Design review of a nanobody against SufU

The nanobody covered a mostly helical surface of SufU, the Fe-S cluster assembly sulfur transfer protein from Pseudostreptobacillus hongkongensis. This surface joins the N-terminal helix to two later helical stretches and their loops, mixing acidic and polar side chains with a few hydrophobic ones.

Target sequence: MNLEKLYQQTILEYNRSDLKKEIDDPTDVERGHNPSCGDDLSLVLKIDGNKIVDASFLGNGCAISTASSAILVELIKDKDVDFAKKLVTAFFKMMKSESLTEDERNILGNSEILEITKDMPARIKCSTLSWHSLKVILEKY

Starting nanobody: QVQLQESGGGLVQPGGSLRLSCAASGTTFAIRGMGWYRQAPGKERELVASITNLGRTNYAESVEGRFTISRDNVKNTLYLQMNSLKPEDTAMYYCRDEYTKSWGQGTQVTVSS

Residues are numbered sequentially along each chain, not by an antibody scheme. At the start, the binder's CDR1 lay against target Q9, T10, E13, Y14 and N110, CDR2 covered the stretch from R105 to I113, and CDR3 reached Y14 and E74. Every structure and binding effect described here was computed, not measured. Each round edited the best design so far, called the current lead, and was compared with it.

Round 1 made A30->R in CDR1, where the alanine only grazed target M1, L6 and Q9. The variant came out behind in the prediction. It could not be placed reliably on the target, so the cause remained unclear.

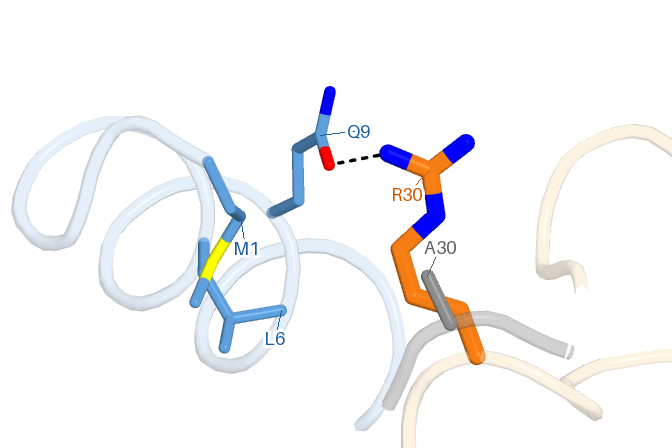
The edit A30->R, with the old side chain in gray, the new one in orange and target M1, L6 and Q9 in blue. In every panel, a dashed line is a polar contact in that particular model; the description keeps to bonds found in a majority of the models.

Round 2 tried R32->H, replacing a CDR1 arginine in faint contact with target N110. This too fell behind in the prediction, with no dependable pose. A shorter, mostly neutral histidine may have suited the acidic surroundings less well.

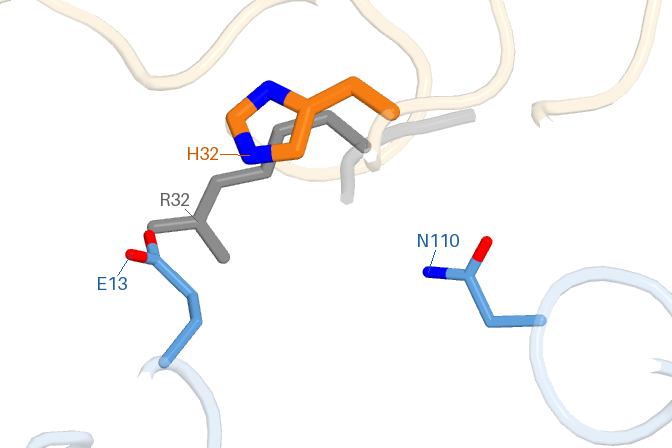
R32->H beside target E13 and N110.

In round 3, Y99->I replaced a CDR3 tyrosine that rested against target Y14 and E74. The prediction put it level with the current lead. Isoleucine only brushed those residues and N110, and binder T28 stopped packing against target E13. The aromatic ring appeared dispensable.

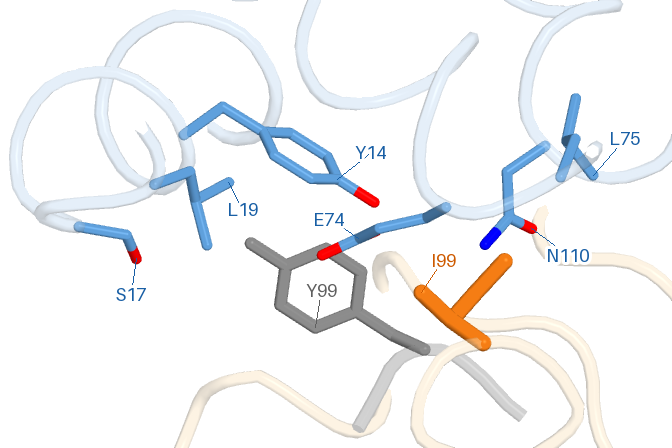
Y99->I among target Y14, E74, L75 and N110.

Round 4 combined G33->S + R56->S + Y99->F. Binder G33 had a backbone hydrogen bond to target N110, R56 lay along target R105 and N106 with a salt bridge to E112, and Y99 met target Y14 and E74. The combination came out behind in the prediction and gave no trustworthy structure. Losing the salt bridge was a plausible cause, but the edits could not be separated.

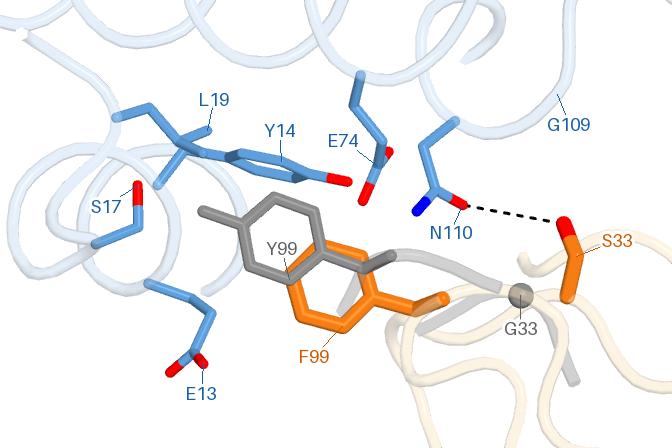
Y99->F and G33->S, with target residues including Y14, E74, G109 and N110.

Round 5 returned to the tyrosine lying against target Y14 and E74, with Y99->A. It came out ahead in the prediction and became the current lead. Alanine made only light contact with target Y14, E74 and N110, while binder T52 lost its packing against target G109 and binder N53 its backbone hydrogen bond to N110. These losses did not explain the gain, though the tyrosine may have fitted awkwardly.

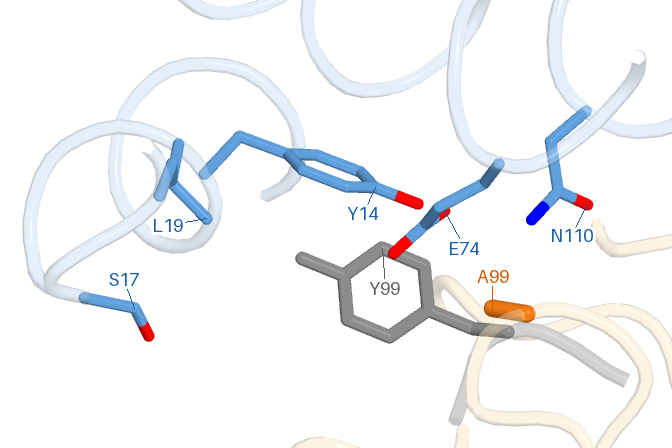
Y99->A near target Y14, E74 and N110.

Round 6 tested N53->R in CDR2, where the asparagine lightly touched target L6, G109, N110 and I113. The prediction left it far behind, without a reliable pose. A long, charged side chain probably had little room between these two parts of the target.

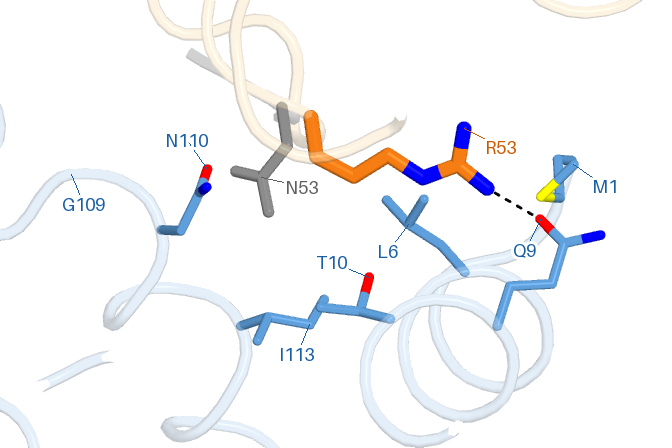
N53->R with target L6, T10, G109, N110 and I113 around it.

In round 7, K101->R changed a CDR3 lysine that hydrogen bonded to the backbone of target E74 and sat near the like charge of K79. This variant moved ahead in the prediction, so the current lead now carried Y99->A + K101->R. Arginine kept that bond, added another to the backbone of target K77, packed against K77 and formed a salt bridge with D78. Its longer reach and extra hydrogen bond donors likely accounted for the gain, even with K79 still close.

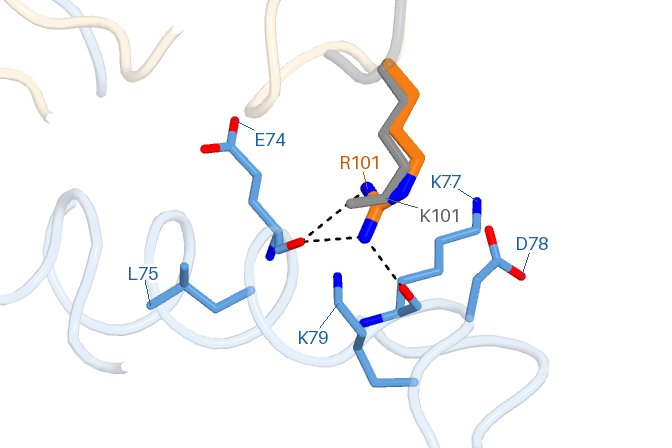
K101->R next to target E74, K77, D78 and K79.

Round 8 made L54->Y, at a CDR2 leucine nestled against target E112 and I113. It came out far behind in the prediction. No convincing complex emerged, and the large, rigid ring may not have fitted where leucine had.

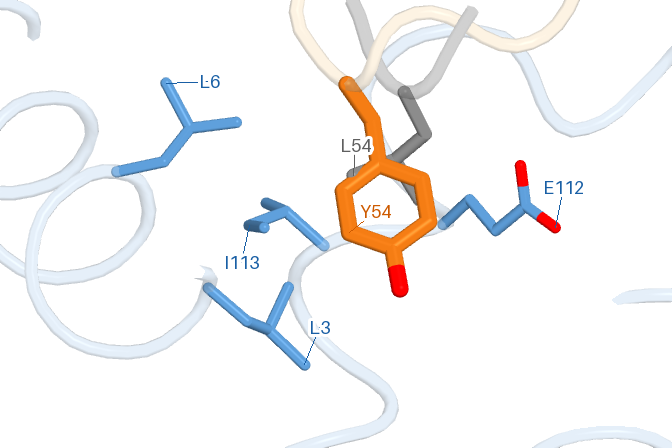
L54->Y facing target L3, L6, E112 and I113.

Round 9 tried R56->K. In the current lead, this arginine formed salt bridges with both target E102 and E112 and lay along R105 and N106. Lysine finished far behind in the prediction, with no settled pose. Positive charge alone was apparently insufficient, perhaps because spanning both glutamates took arginine's broad guanidinium group.

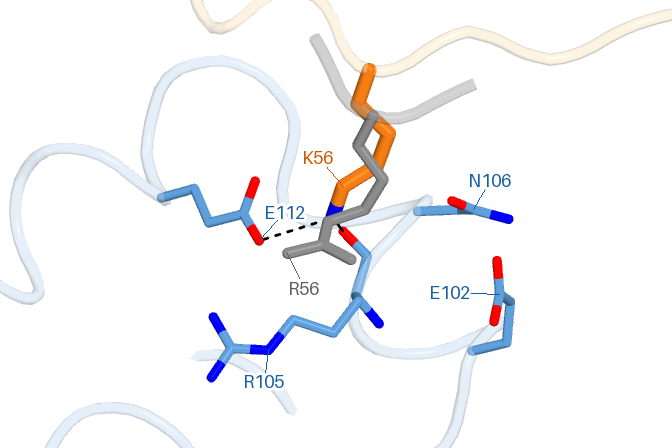
R56->K with target E102, R105, N106 and E112.

In round 10, T52->N replaced a CDR2 threonine that skimmed target G109 and E112. The result was about even in the prediction, and the edit was not kept. Asparagine packed against target G109 and hydrogen bonded to its backbone and to E112, while binder N53 regained its backbone bond to target N110. The cost of stripping water from these polar groups may have offset the new bonds.

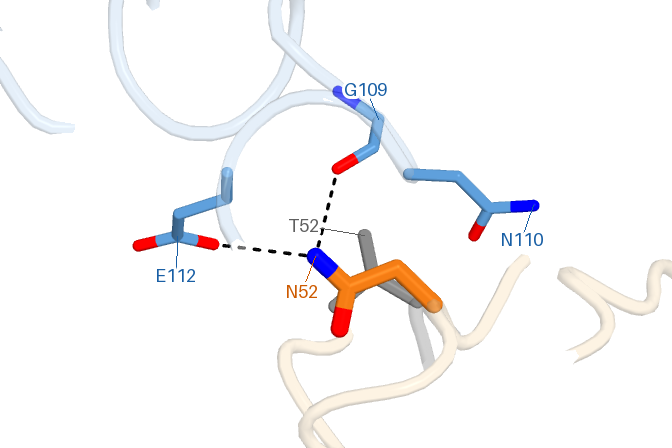
T52->N beside target G109, N110 and E112.

Round 11 combined T28->L + R56->M + R101->Y. Binder T28 touched target Q9 and hydrogen bonded to E13, R56 paired with target E102 and E112, and R101 engaged target E74, K77 and D78. The set landed far behind in the prediction and could not be positioned with confidence. Each edit removed a polar partner of an acidic residue, so any of them could have contributed.

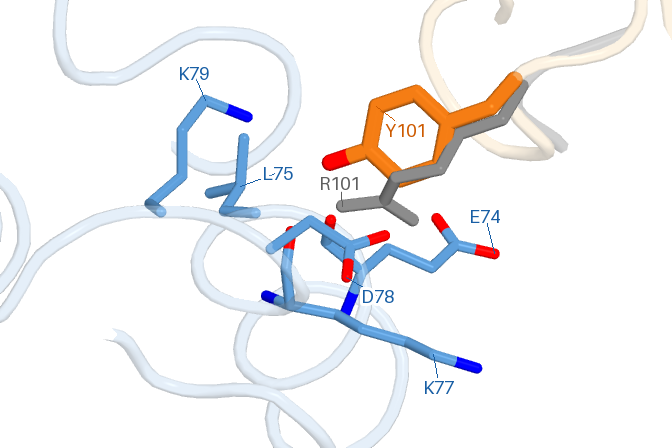
R101->Y, overlaid on the earlier design's pose, near target E74, K77 and D78.

Round 12 combined I31->V + G33->A + T52->N. Binder I31 sat against target Q9, T10, E13 and Y14, both I31 and G33 had backbone hydrogen bonds to target N110, and T52 grazed target G109 and E112. The variant came out far ahead in the prediction, and all three edits entered the current lead.

Valine kept the isoleucine's contacts except with Y14, alanine only brushed target E74 and N110, and asparagine repeated its contacts from round 10. Binder N53 gained hydrogen bonds to target T10 and N110, and R56 gained packing against target E112. Meanwhile, binder T28 lost its packing on target Q9, and R32 lost a hydrogen bond to target Y14 and a salt bridge with E74. Since T52->N alone had changed little, the gain seemed to need at least one CDR1 edit, perhaps to let both loops seat better.

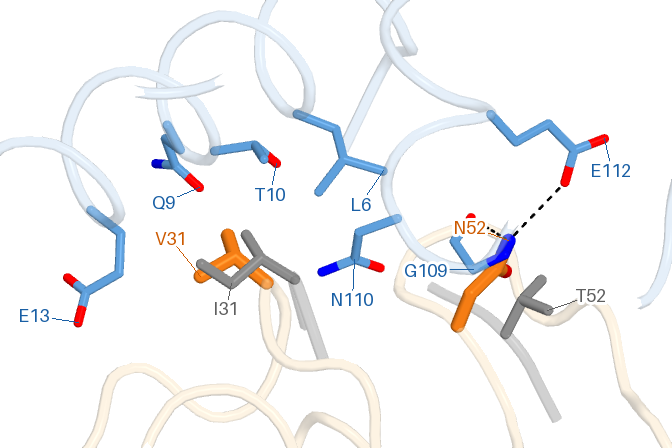
I31->V and T52->N with target Q9, T10, E13, G109, N110 and E112.

Round 13 revisited A30->R, with the alanine now just reaching target L6. It ran level with the current lead in the prediction and was not kept. Arginine lay against target M1 and L6 without evident benefit. The contrast with round 1 suggested that tolerance for this edit depended on the rest of the interface.

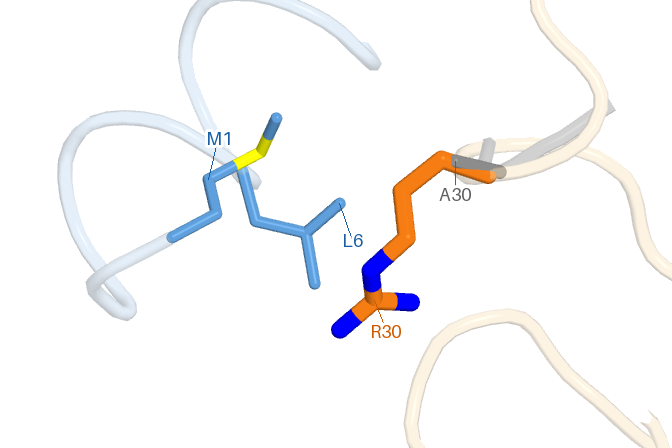
A30->R beside target M1 and L6.

Round 14 made L54->F at the leucine still resting on target E112 and I113. The prediction placed it far behind, and no reliable pose was found. Because phenylalanine lacks tyrosine's hydroxyl, the ring's bulk or shape was the likelier problem in both cases.

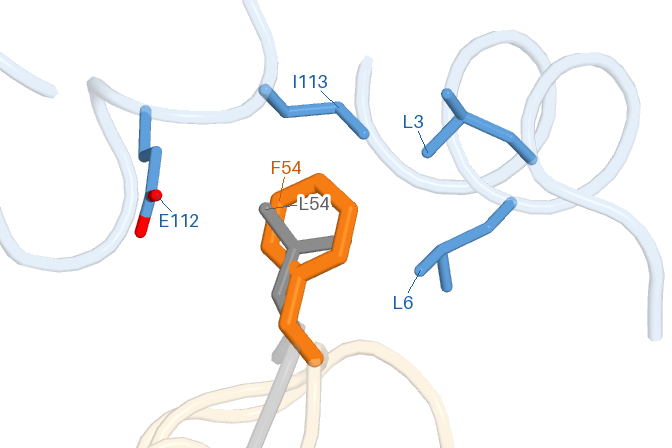
L54->F facing target L3, L6, E112 and I113.

In round 15, A99->R replaced the alanine in light contact with target Y14 and E74. It came out neither ahead nor behind in the prediction, so alanine stayed. Arginine formed a salt bridge with target E13, packed against Y14 and made a backbone hydrogen bond to E74. A large residue could evidently fit, but its contacts may only have repaid the cost of ordering a flexible side chain.

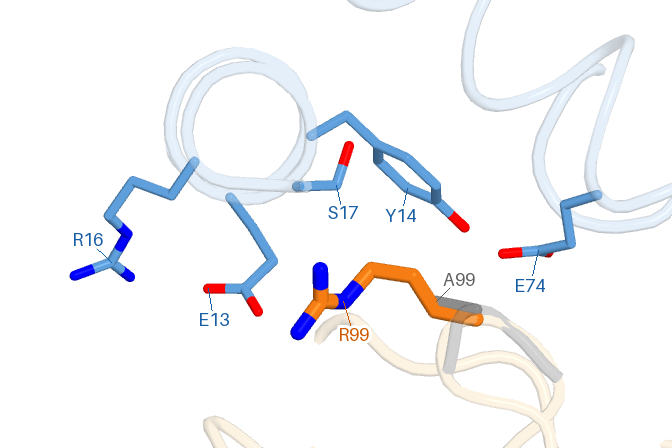
A99->R among target E13, Y14, R16 and E74.

Round 16 tested R56->Q + E98->K + R101->Y. Binder R56 bridged target E102 and E112, E98 leaned on target E74, and R101 held target D78 and the nearby backbone. Together they dropped far behind in the prediction, leaving no credible pose. Removing both arginines was a likely cause, though the charge reversal could not be judged separately.

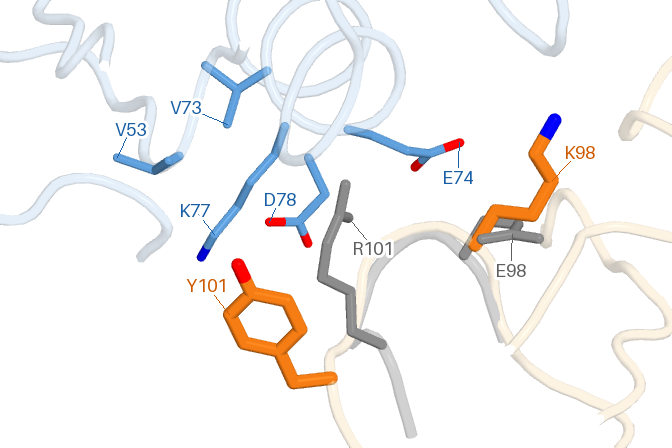
R101->Y and E98->K, overlaid on the earlier design's pose, with target V73, E74, K77 and D78.

Round 17 combined V31->I + A33->Y + L54->R. Binder V31 contacted target Q9, T10, E13 and N110, A33 grazed target E74 and N110, and L54 rested on target E112 and I113. This variant came out far behind in the prediction. Tyrosine packed against target L75 and G109, and arginine against L3, E112 and I113, with salt bridges to E112 and E115 but close to the like charge of R105. Packing was lost between binder position 31 and target T10, binder R56 and target N106, and binder E98 and target E74. The added bulk may have unseated the loops, though no single edit could be blamed.

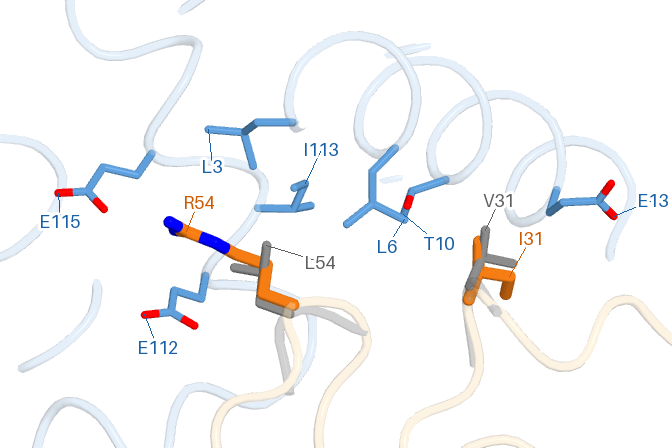
L54->R and V31->I with target L3, T10, E13, E112, I113 and E115.

The best design overall was the lead from round 12, carrying I31->V + G33->A + T52->N + Y99->A + K101->R. It came out far ahead of the start in the prediction, with a confidently modelled interface.

Final nanobody: QVQLQESGGGLVQPGGSLRLSCAASGTTFAVRAMGWYRQAPGKERELVASINNLGRTNYAESVEGRFTISRDNVKNTLYLQMNSLKPEDTAMYYCRDEATRSWGQGTQVTVSS

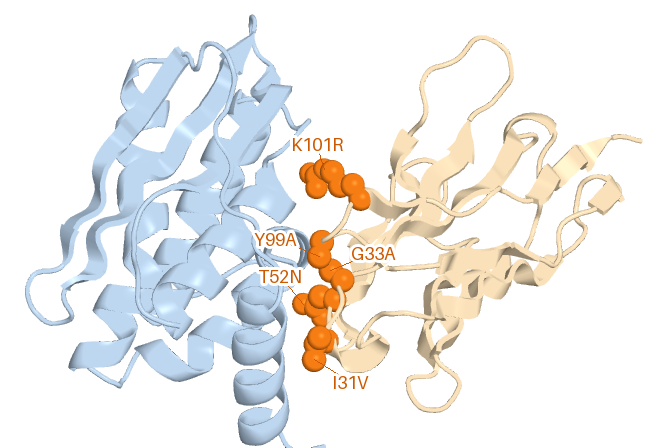
The final complex, with the target in pale blue, the binder in pale orange and the side chains that differ from the start as orange spheres.

Overall, the predictions favored arginines facing the target's acidic patches: binder R56 between target E102 and E112, and binder R101 against target D78 and the backbone of E74 and K77. Lysine did worse at both. They also favored leucine at binder position 54, against target E112 and I113. Binder V31, A33 and N52 were favored as a set, placing compact side chains and a hydrogen bonding amide around target T10, G109 and N110, with binder N53 alongside. Binder T28 and R32 supplied polar partners for target E13, and alanine sufficed at position 99.

The predictions argued against aromatic rings at binder position 54, arginine at 53, histidine at 32 and the loss of R56, which set back every variant that involved it. Extra hydrogen bonds or salt bridges did not by themselves guarantee better predicted binding.